# Interface chemistry of a minibinder against a Chloroflexota STAS protein

The target was a STAS domain-containing protein from Chloroflexota, possibly a single domain of the full protein. Its binding site was largely helical and mixed nonpolar side chains with polar and charged ones.

Target sequence: MEIKVSTQNGRVPITILHVDGNLDSNTAVPFQKKAEELIKGGARYILIDLAHSSFVTSRGLGAIHQIFKELNAIHPDATLNEEDIRKGIFAGTYTSPYLKVANLSEESKLVFKTTGFDLYIESYDDTKEAIAAF

Starting sequence of the 79-residue minibinder: DDDLDFMFEIFLRLADIFLELKKRKKKKDEDNEEVLREIVKEASEIFRDFAKDYMGDPDVRFLFRRWRRFVRELFKKRR

Co-folded model of the target and the binder:
């Protein structure tokens, strides 16, 4: 697995993680650590680009969830507590403003949807749409 | 830990159970509706046993119903 990093300026500066290879039990920890390094270095809005990843497993989703938590913790303008976030997720009124995914394969969409990740992490069919959504 | 972490962790576990059961039955026709029904039933039983203390939570029940609906609809698309 290789991760290339780029930046794009939309309404906010977006750090894009281009994942080349599957996001699975072998790659989830290195992937999470790379994202954590970028957050320590100042990244605040992250787009995970999975165009070159045919597979995202439950372990990969676990890493994405940890990144979601870290972005929520680092943002000084976060006003919702965890209880309100949970209520918003299940009411359909909250999705992450700081973390989005793009270019999920059809198989990865199944895992994303059946685990409930699609309730709080927005996914887009192309990178430009995802960037515009921040 | 926080309740959100735990909730998605148990549904990640459900995804693992389902995929592993599907993998074990791969030698047979995995598109067979009867095989799929067995996999969903077994995964549901393992999940209910694993998550029994949390089945009173309406959000857990919502995600579980949602999971079952999506899995069934995926394999019924040709109606």
């Amino acid at each position: 697995m290789e991760i290339k990093v780029s930046t794009q300026n939309g309404r906010v500066p977006i750090t894009i993680l281009h994942v080349d290879g599957n996001l699975d039990s072998n790659t989830a920890v290195p992937f999470q650590k790379k994202a954590e390094e970028l957050i320590k270095g100042g990244a605040r809005y992250i787009l995970i680009d999975l165009a070159h990843s045919s597979f995202v497993t439950s372990r990969g989703l676990g890493a994405i969830h940890q990144i979601f938590k870290e972005l929520n913790a680092i943002h000084p303008d976060a006003t919702l507590n965890e209880e309100d976030i949970r209520k918003g997720i299940f009411a359909g009124t909250y999705t992450s403003p700081y973390l989005k995914v793009a270019n999920l394969s059809e198989e990865s969409k199944l895992v994303f949807k059946t685990t409930g990740f699609d309730l709080y992490i927005e996914s887009y069919d192309d990178t430009k749409e995802a960037i515009a959504a921040f | 830990d926080d309740d959100l972490d735990f909730m998605f962790e148990i549904f990640l576990r459900l995804a693992d159970i389902f995929l592993e059961l599907k993998k074990r039955k791969k030698k047979k026709d995995e598109d067979n509706e009867e095989v799929l029904r067995e996999i969903v039933k077994e995964a549901s039983e393992i999940f209910r046993d694993f998550a029994k203390d949390y089945m009173g939570d309406p959000d857990v029940r919502f995600l579980f119903r949602r999971w079952r609906r999506f899995v069934r609809e995926l394999f019924k698309k040709r109606r």

All structures and binding outcomes were computed predictions of the interface, untested by experiment. Each design introduced edits into the current lead, the best binder up to that point.

## Charged contacts and neighbouring packing

D3K with M55P likely made the binder looser than the starting design. Binder Asp3 had formed a salt bridge with target Arg86, which lysine might repel. Binder Met55 had no steady target contact, but proline could have disturbed its helix. The variant could not be placed reliably, leaving both explanations open.

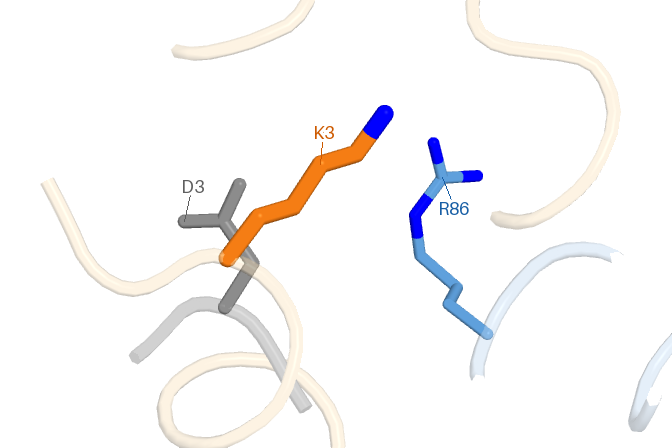
D3K is shown near target Arg86, with the old side chain gray, the new one orange and the target residue blue. Throughout, dashed lines are the polar contacts of just the one model drawn; some don't hold up in repeat predictions, and the text doesn't count them.

When introduced together, D5A and D59Y severely impaired predicted binding. Binder Asp5 had hydrogen-bonded to target His65 and paired with target Lys69, while binder Asp59 had paired with target Arg86. No dependable complex emerged, plausibly because both edits removed complementary charge.

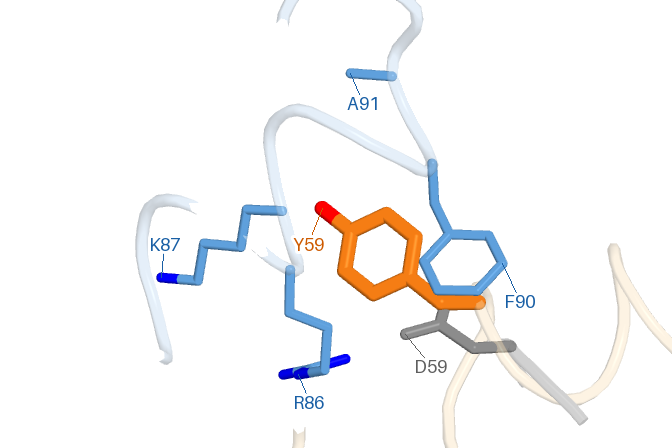
D59Y is shown with target Arg86 and Phe90.

Predicted binding strength for the F8Y and D16T variant was lower than for the current lead. Binder Phe8 had rested against target Gly116, Phe117 and Tyr120, a patch that might disfavor an added hydroxyl. Threonine also lacked the charge that paired binder Asp16 with target Arg59. The new geometry was uncertain.

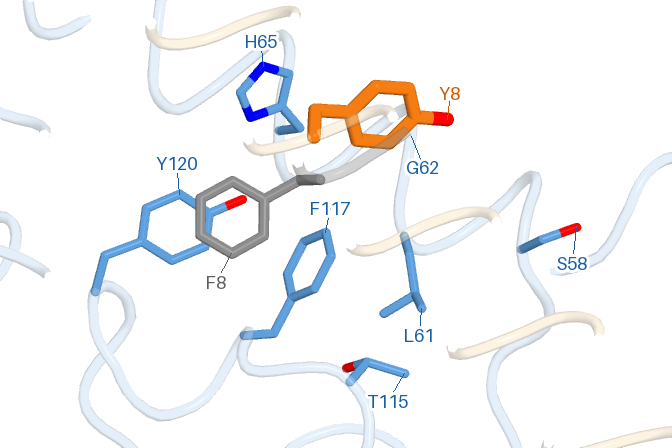
F8Y is shown among target His65, Phe117 and Tyr120.

D2L, D57E and L63F were predicted to make a far looser binder. Binder Asp2 had lain near the like charge of target Glu82, Asp57 had paired with target Arg86, and Leu63 had contacted target Phe90. Larger side chains at the latter positions may have fitted poorly, but no reliable arrangement was available to show this.

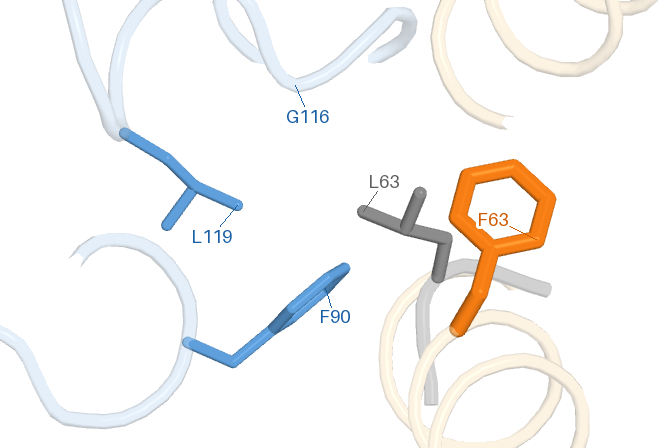
L63F is shown beside target Phe90 and Leu119.

## The binding faces of helices 1 and 4

Introducing F8V and L74Y improved predicted binding, and this design became the current lead. On binder helix 1, Val8 lay against target His65 and Phe117, while Phe11 gained target Phe90 and lost Thr115. On helix 4, Tyr74 kept leucine's contact with target Leu110. The smaller valine may have let its neighbours settle, although neither edit was tested alone.

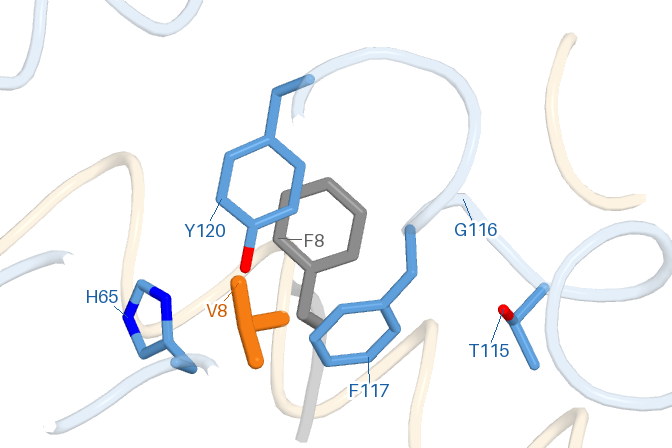
F8V is shown with target His65, Phe117 and Tyr120.

Computed binding for the M7H and L12I variant was weaker than for the current lead. Binder His7 retained methionine's contacts with target Arg86 and Phe90. Binder Leu12, however, had spanned target Ser58, Leu61, Gly62 and Phe117, whereas isoleucine reached only Gly62. Branching nearer the backbone probably suited this surface less well.

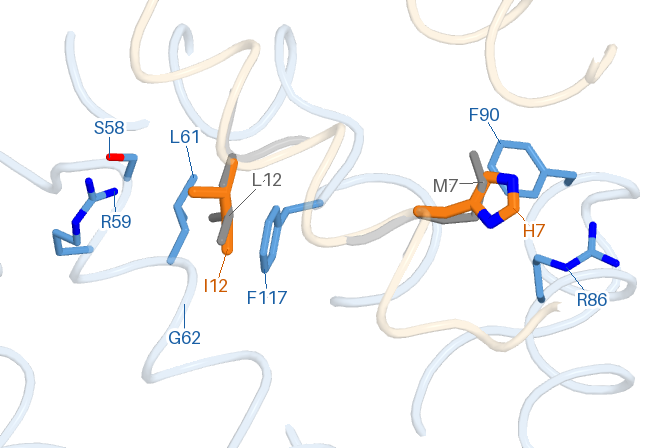
L12I and M7H are shown with target Leu61, Gly62, Arg86 and Phe90.

D2M, D5S and W67F gave a binder predicted to be tighter, and all were carried forward. Met2 removed an acid near target Glu82 and hydrogen-bonded through its backbone to target Arg86. Ser5 exchanged contacts with target His65 and Lys69 for hydrogen bonds to Glu82, while binder Phe67 stayed against target Thr114. Less negative charge near Glu82 may have helped.

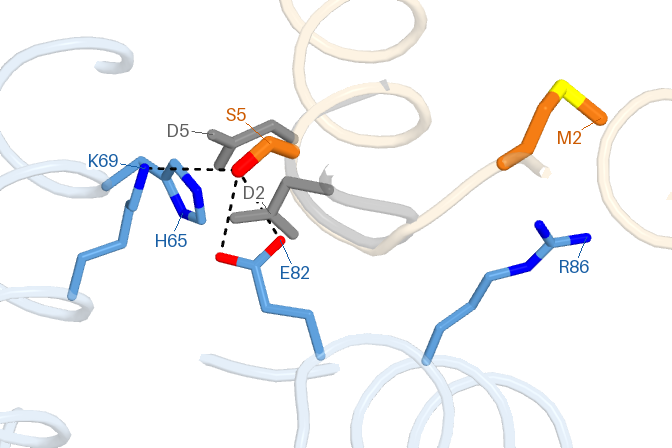
D5S and D2M are shown with target His65, Lys69, Glu82 and Arg86.

Placed in this lead, L4H and L12Q impaired modelled binding. Binder His4 lost target His65 but added Ile85, Arg86 and Tyr120. Binder Gln12 hydrogen-bonded to the backbone of target Ser58 while giving up target Leu61, Gly62 and Phe117. The lost nonpolar packing may have outweighed the gains.

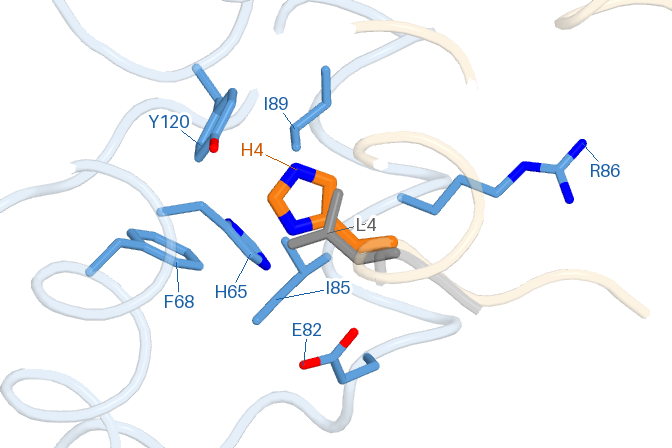
L4H is shown among target His65, Glu82, Ile89 and Tyr120.

Predicted binding strength for the R66V and F70Q variant seemed level with the current lead, which was retained. Binder Val66 lost arginine's salt bridge to target Asp118 and its hydrogen bond to the Lys113 backbone. Binder Gln70 still lay against target Lys113 and Thr114. Neither original side chain appeared essential.

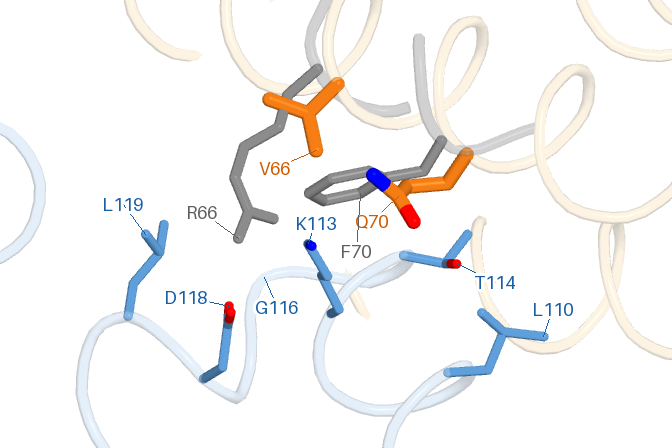
F70Q and R66V are shown with target Lys113, Thr114 and Asp118.

## The surface around target Thr114 and Phe117

F11L with R66I was expected to make the binder much looser. Binder Phe11 had covered target Phe90, Thr115, Gly116, Phe117 and Tyr120, and the variant had no trustworthy placement. Because losing binder Arg66 had just been tolerated, removal of the ring was the likelier cause.

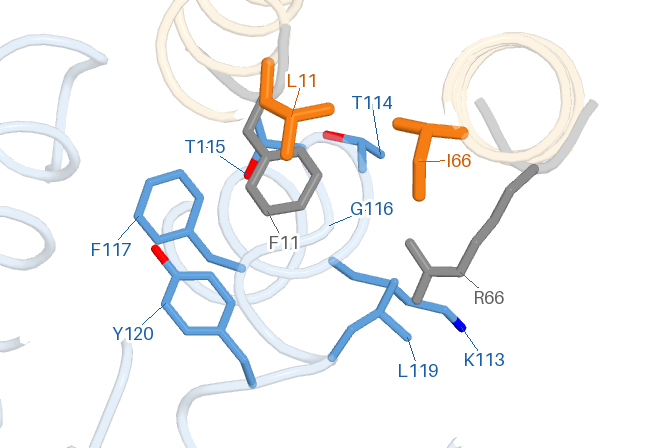
F11L and R66I are shown with target Lys113, Thr115, Phe117 and Tyr120.

Together, F11Y and L63M sharply impaired predicted binding. Binder Met63 preserved the contact with target Phe90, but Tyr11 lost target Phe90 and Gly116. An aromatic ring alone seemed insufficient, perhaps because the hydroxyl was hard to accommodate.

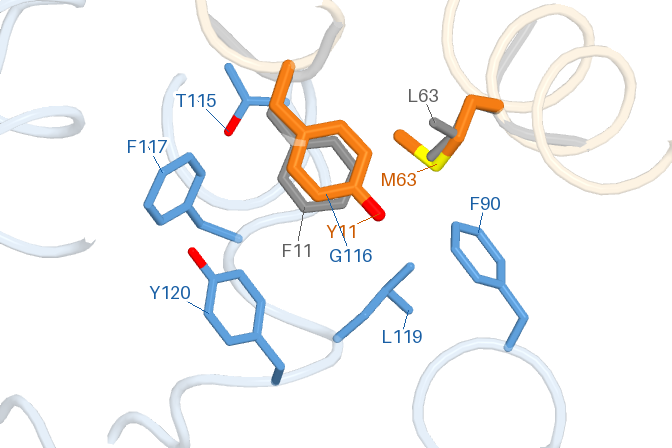
F11Y and L63M are shown with target Phe90, Gly116 and Phe117.

Modelled binding for the F67L and Y74F variant fell below that of the current lead. Binder Leu67 only grazed target Thr114, and Phe74 no longer held steadily against target Leu110. Both smaller side chains apparently left helix 4 less well supported.

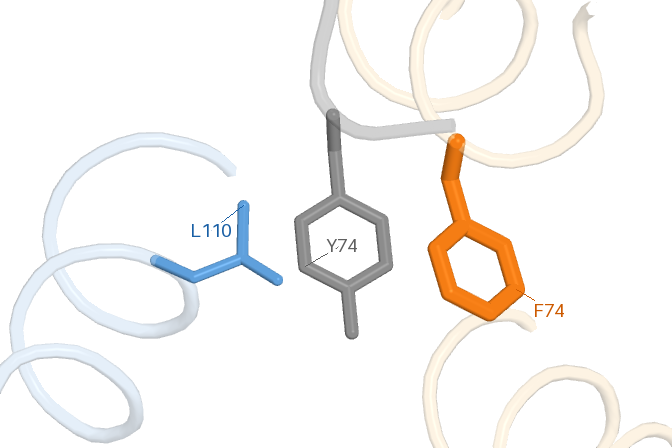
Y74F is shown beside target Leu110.

L4I, L12I and F70L made a far looser binder in the prediction. Binder Ile4 lost target His65, Phe68 and Ile89 while gaining Ile85, and binder Ile12 merely brushed target Ser58 and Gly62. Binder Leu70 preserved the earlier contacts, suggesting that the isoleucines fitted poorly despite being as hydrophobic as leucine.

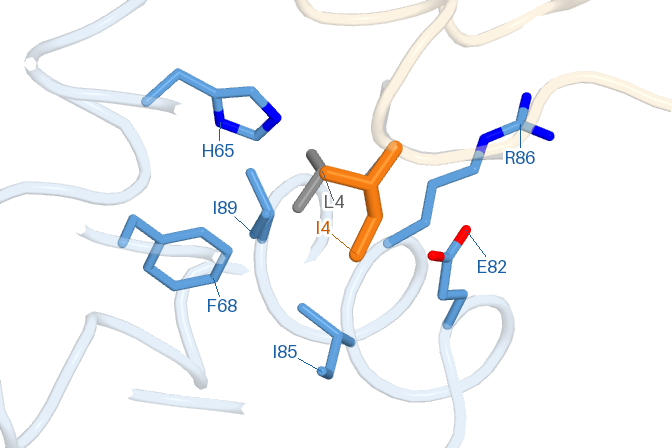
L4I is shown among target His65, Phe68, Ile85 and Ile89.

Introducing F11N and K22N greatly weakened predicted binding. Binder Asn11 retained only target Thr115 from phenylalanine's broad footprint, and Asn22 replaced a salt bridge to target Glu107 with a hydrogen bond. Both packing and charge pairing probably suffered.

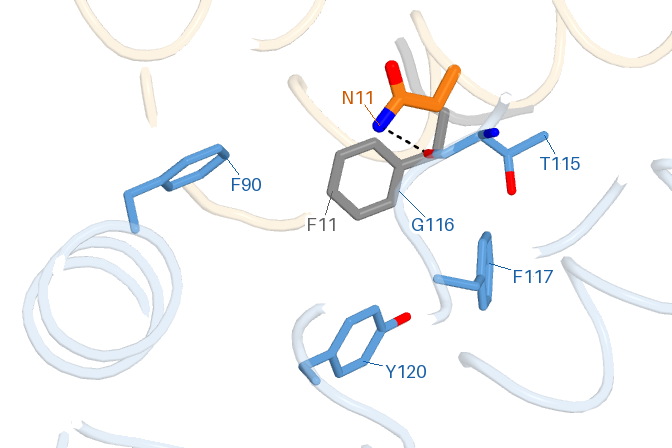
F11N is shown with target Phe90, Thr115 and Phe117.

## The binder's amino terminus and the surface around target His65

Predicted binding strength for the L4F and A15V variant exceeded that of the current lead, which it replaced. Binder Phe4 kept target His65 and Ile89 and exchanged target Phe68 and Glu82 for Arg86, Phe90 and Tyr120. Binder Val15 reached target Val111, Thr114 and Thr115, where alanine had met target Ser58. The larger nonpolar side chains may jointly have filled the interface better, even as binder Phe11 lost contacts.

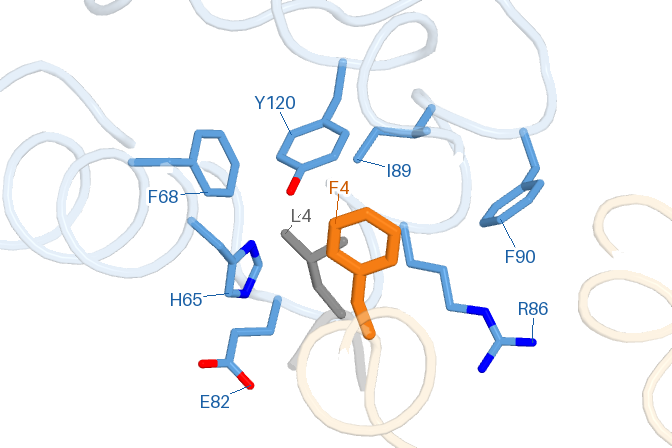
L4F is shown among target His65, Arg86, Ile89, Phe90 and Tyr120.

M2S, S5E and V35D were predicted to loosen the binder. Ser2 hydrogen-bonded to target Glu82 in place of Arg86. Glu5 paired with target Lys69 but brought like charge near Glu82, and binder Phe4 slipped away from target Arg86 and Phe90. These shifts may have been costly, as may the charge of binder Asp35, which had no steady target contact but could have affected the fold.

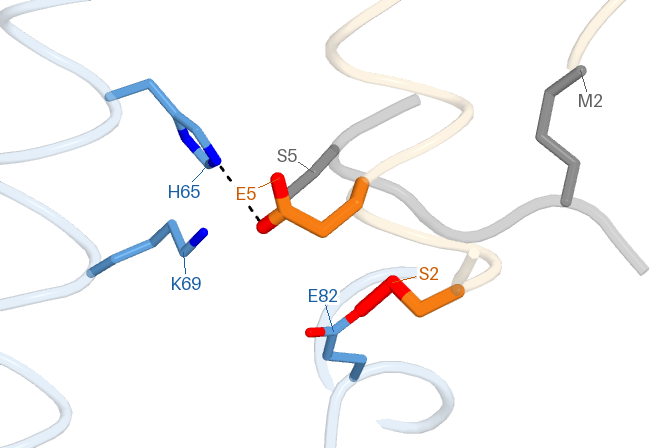
S5E and M2S are shown with target His65, Lys69 and Glu82.

When added to the current lead, D1Q and F11M impaired computed binding. Binder Gln1 scarcely met target Glu83, and Met11 contacted target Thr115, Gly116 and Phe117, where phenylalanine had by then only skimmed the surface. These contacts did not explain the decline, although binder Phe4 also lost target Phe90, and Ser5 its hydrogen bond to target His65.

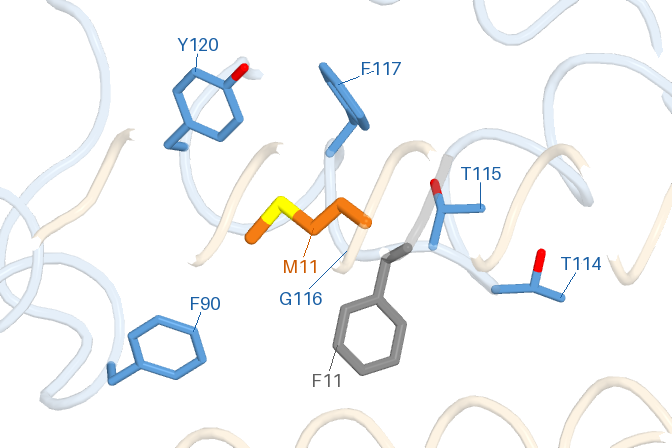
F11M is shown with target Thr115, Gly116 and Phe117.

Expected binding strength for the S5Q and V71N variant was far lower than for the current lead. Binder Gln5 kept the hydrogen bond to target His65, and binder Asn71, like valine, made little target contact. The cost may have been indirect, since binder Phe4, Leu12 and Val15 lost target Phe90, Thr115 and Thr114, respectively.

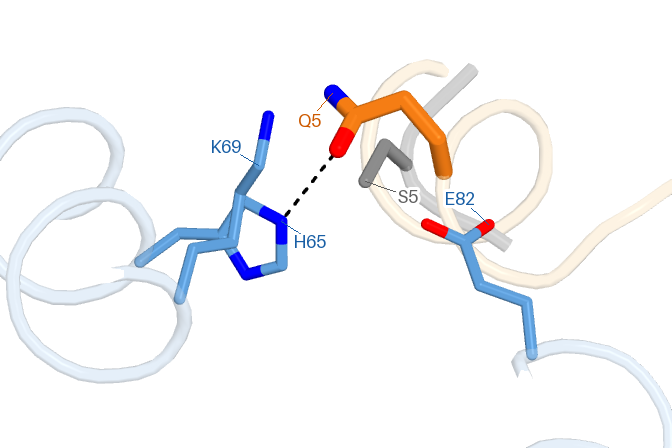
S5Q is shown with target His65, Lys69 and Glu82.

F4D with R66I was predicted to make a much looser binder, with no reliable bound arrangement. Aspartate put a charge where binder Phe4 had met target Ile89, Phe90 and Tyr120, and isoleucine could not reproduce the salt bridge to target Asp118. The former probably mattered more, although R66I was never isolated.

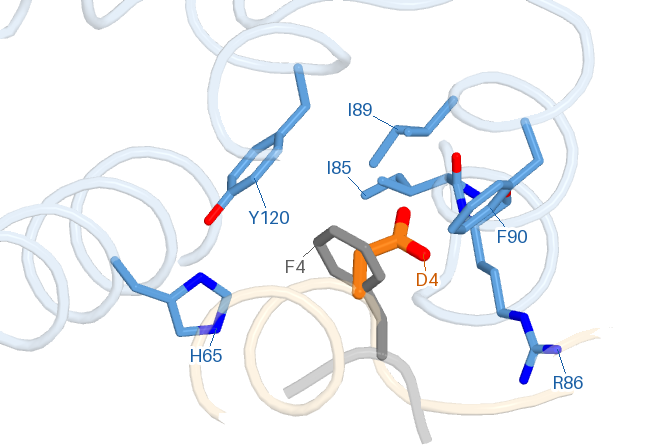
F4D, laid onto the earlier design's pose, is shown with target Ile89, Phe90 and Tyr120.

## The interface as a whole

The best design carried D2M, L4F, D5S, F8V, A15V, W67F and L74Y. Its interface was modelled with confidence, and its predicted binding was far better than that of the starting design.

Final sequence: DMDFSFMVEIFLRLVDIFLELKKRKKKKDEDNEEVLREIVKEASEIFRDFAKDYMGDPDVRFLFRRFRRFVREYFKKRR

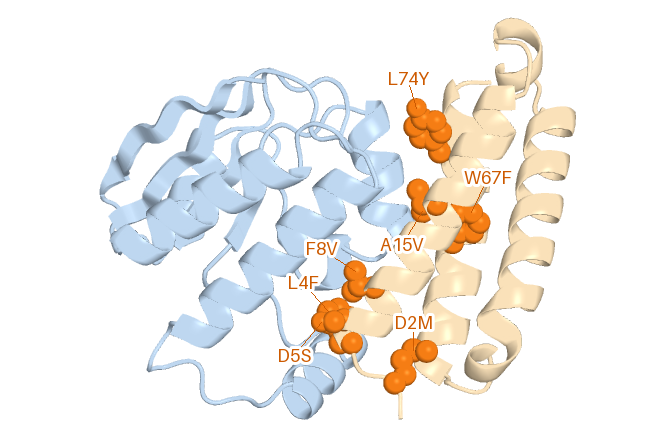
The final complex is shown with the target pale blue, the binder pale orange and side chains that differ from the start as orange spheres.

The predictions favored a nonpolar face on binder helix 1: Phe4 against target Ile89, Phe90 and Tyr120, a compact Val8 against target His65 and Phe117, Leu12 reaching target Leu61, and Val15 against target Val111. Phenylalanine remained preferred at binder position 11 despite its slight final contact. On helix 4, aromatic Phe67 and Tyr74 were favored opposite target Thr114 and Leu110, while binder positions 66 and 70 tolerated valine and glutamine.

Around this core, the favored designs had a small, neutral Ser5 and kept binder Asp16 facing target Arg59, with binder Asp57 and Asp59 facing target Arg86. With the caveat that edits were always combined, the predictions argued against removing those acids, putting isoleucine or polar residues at binder positions 4 and 12, replacing Phe11, or shrinking Phe67 and Tyr74.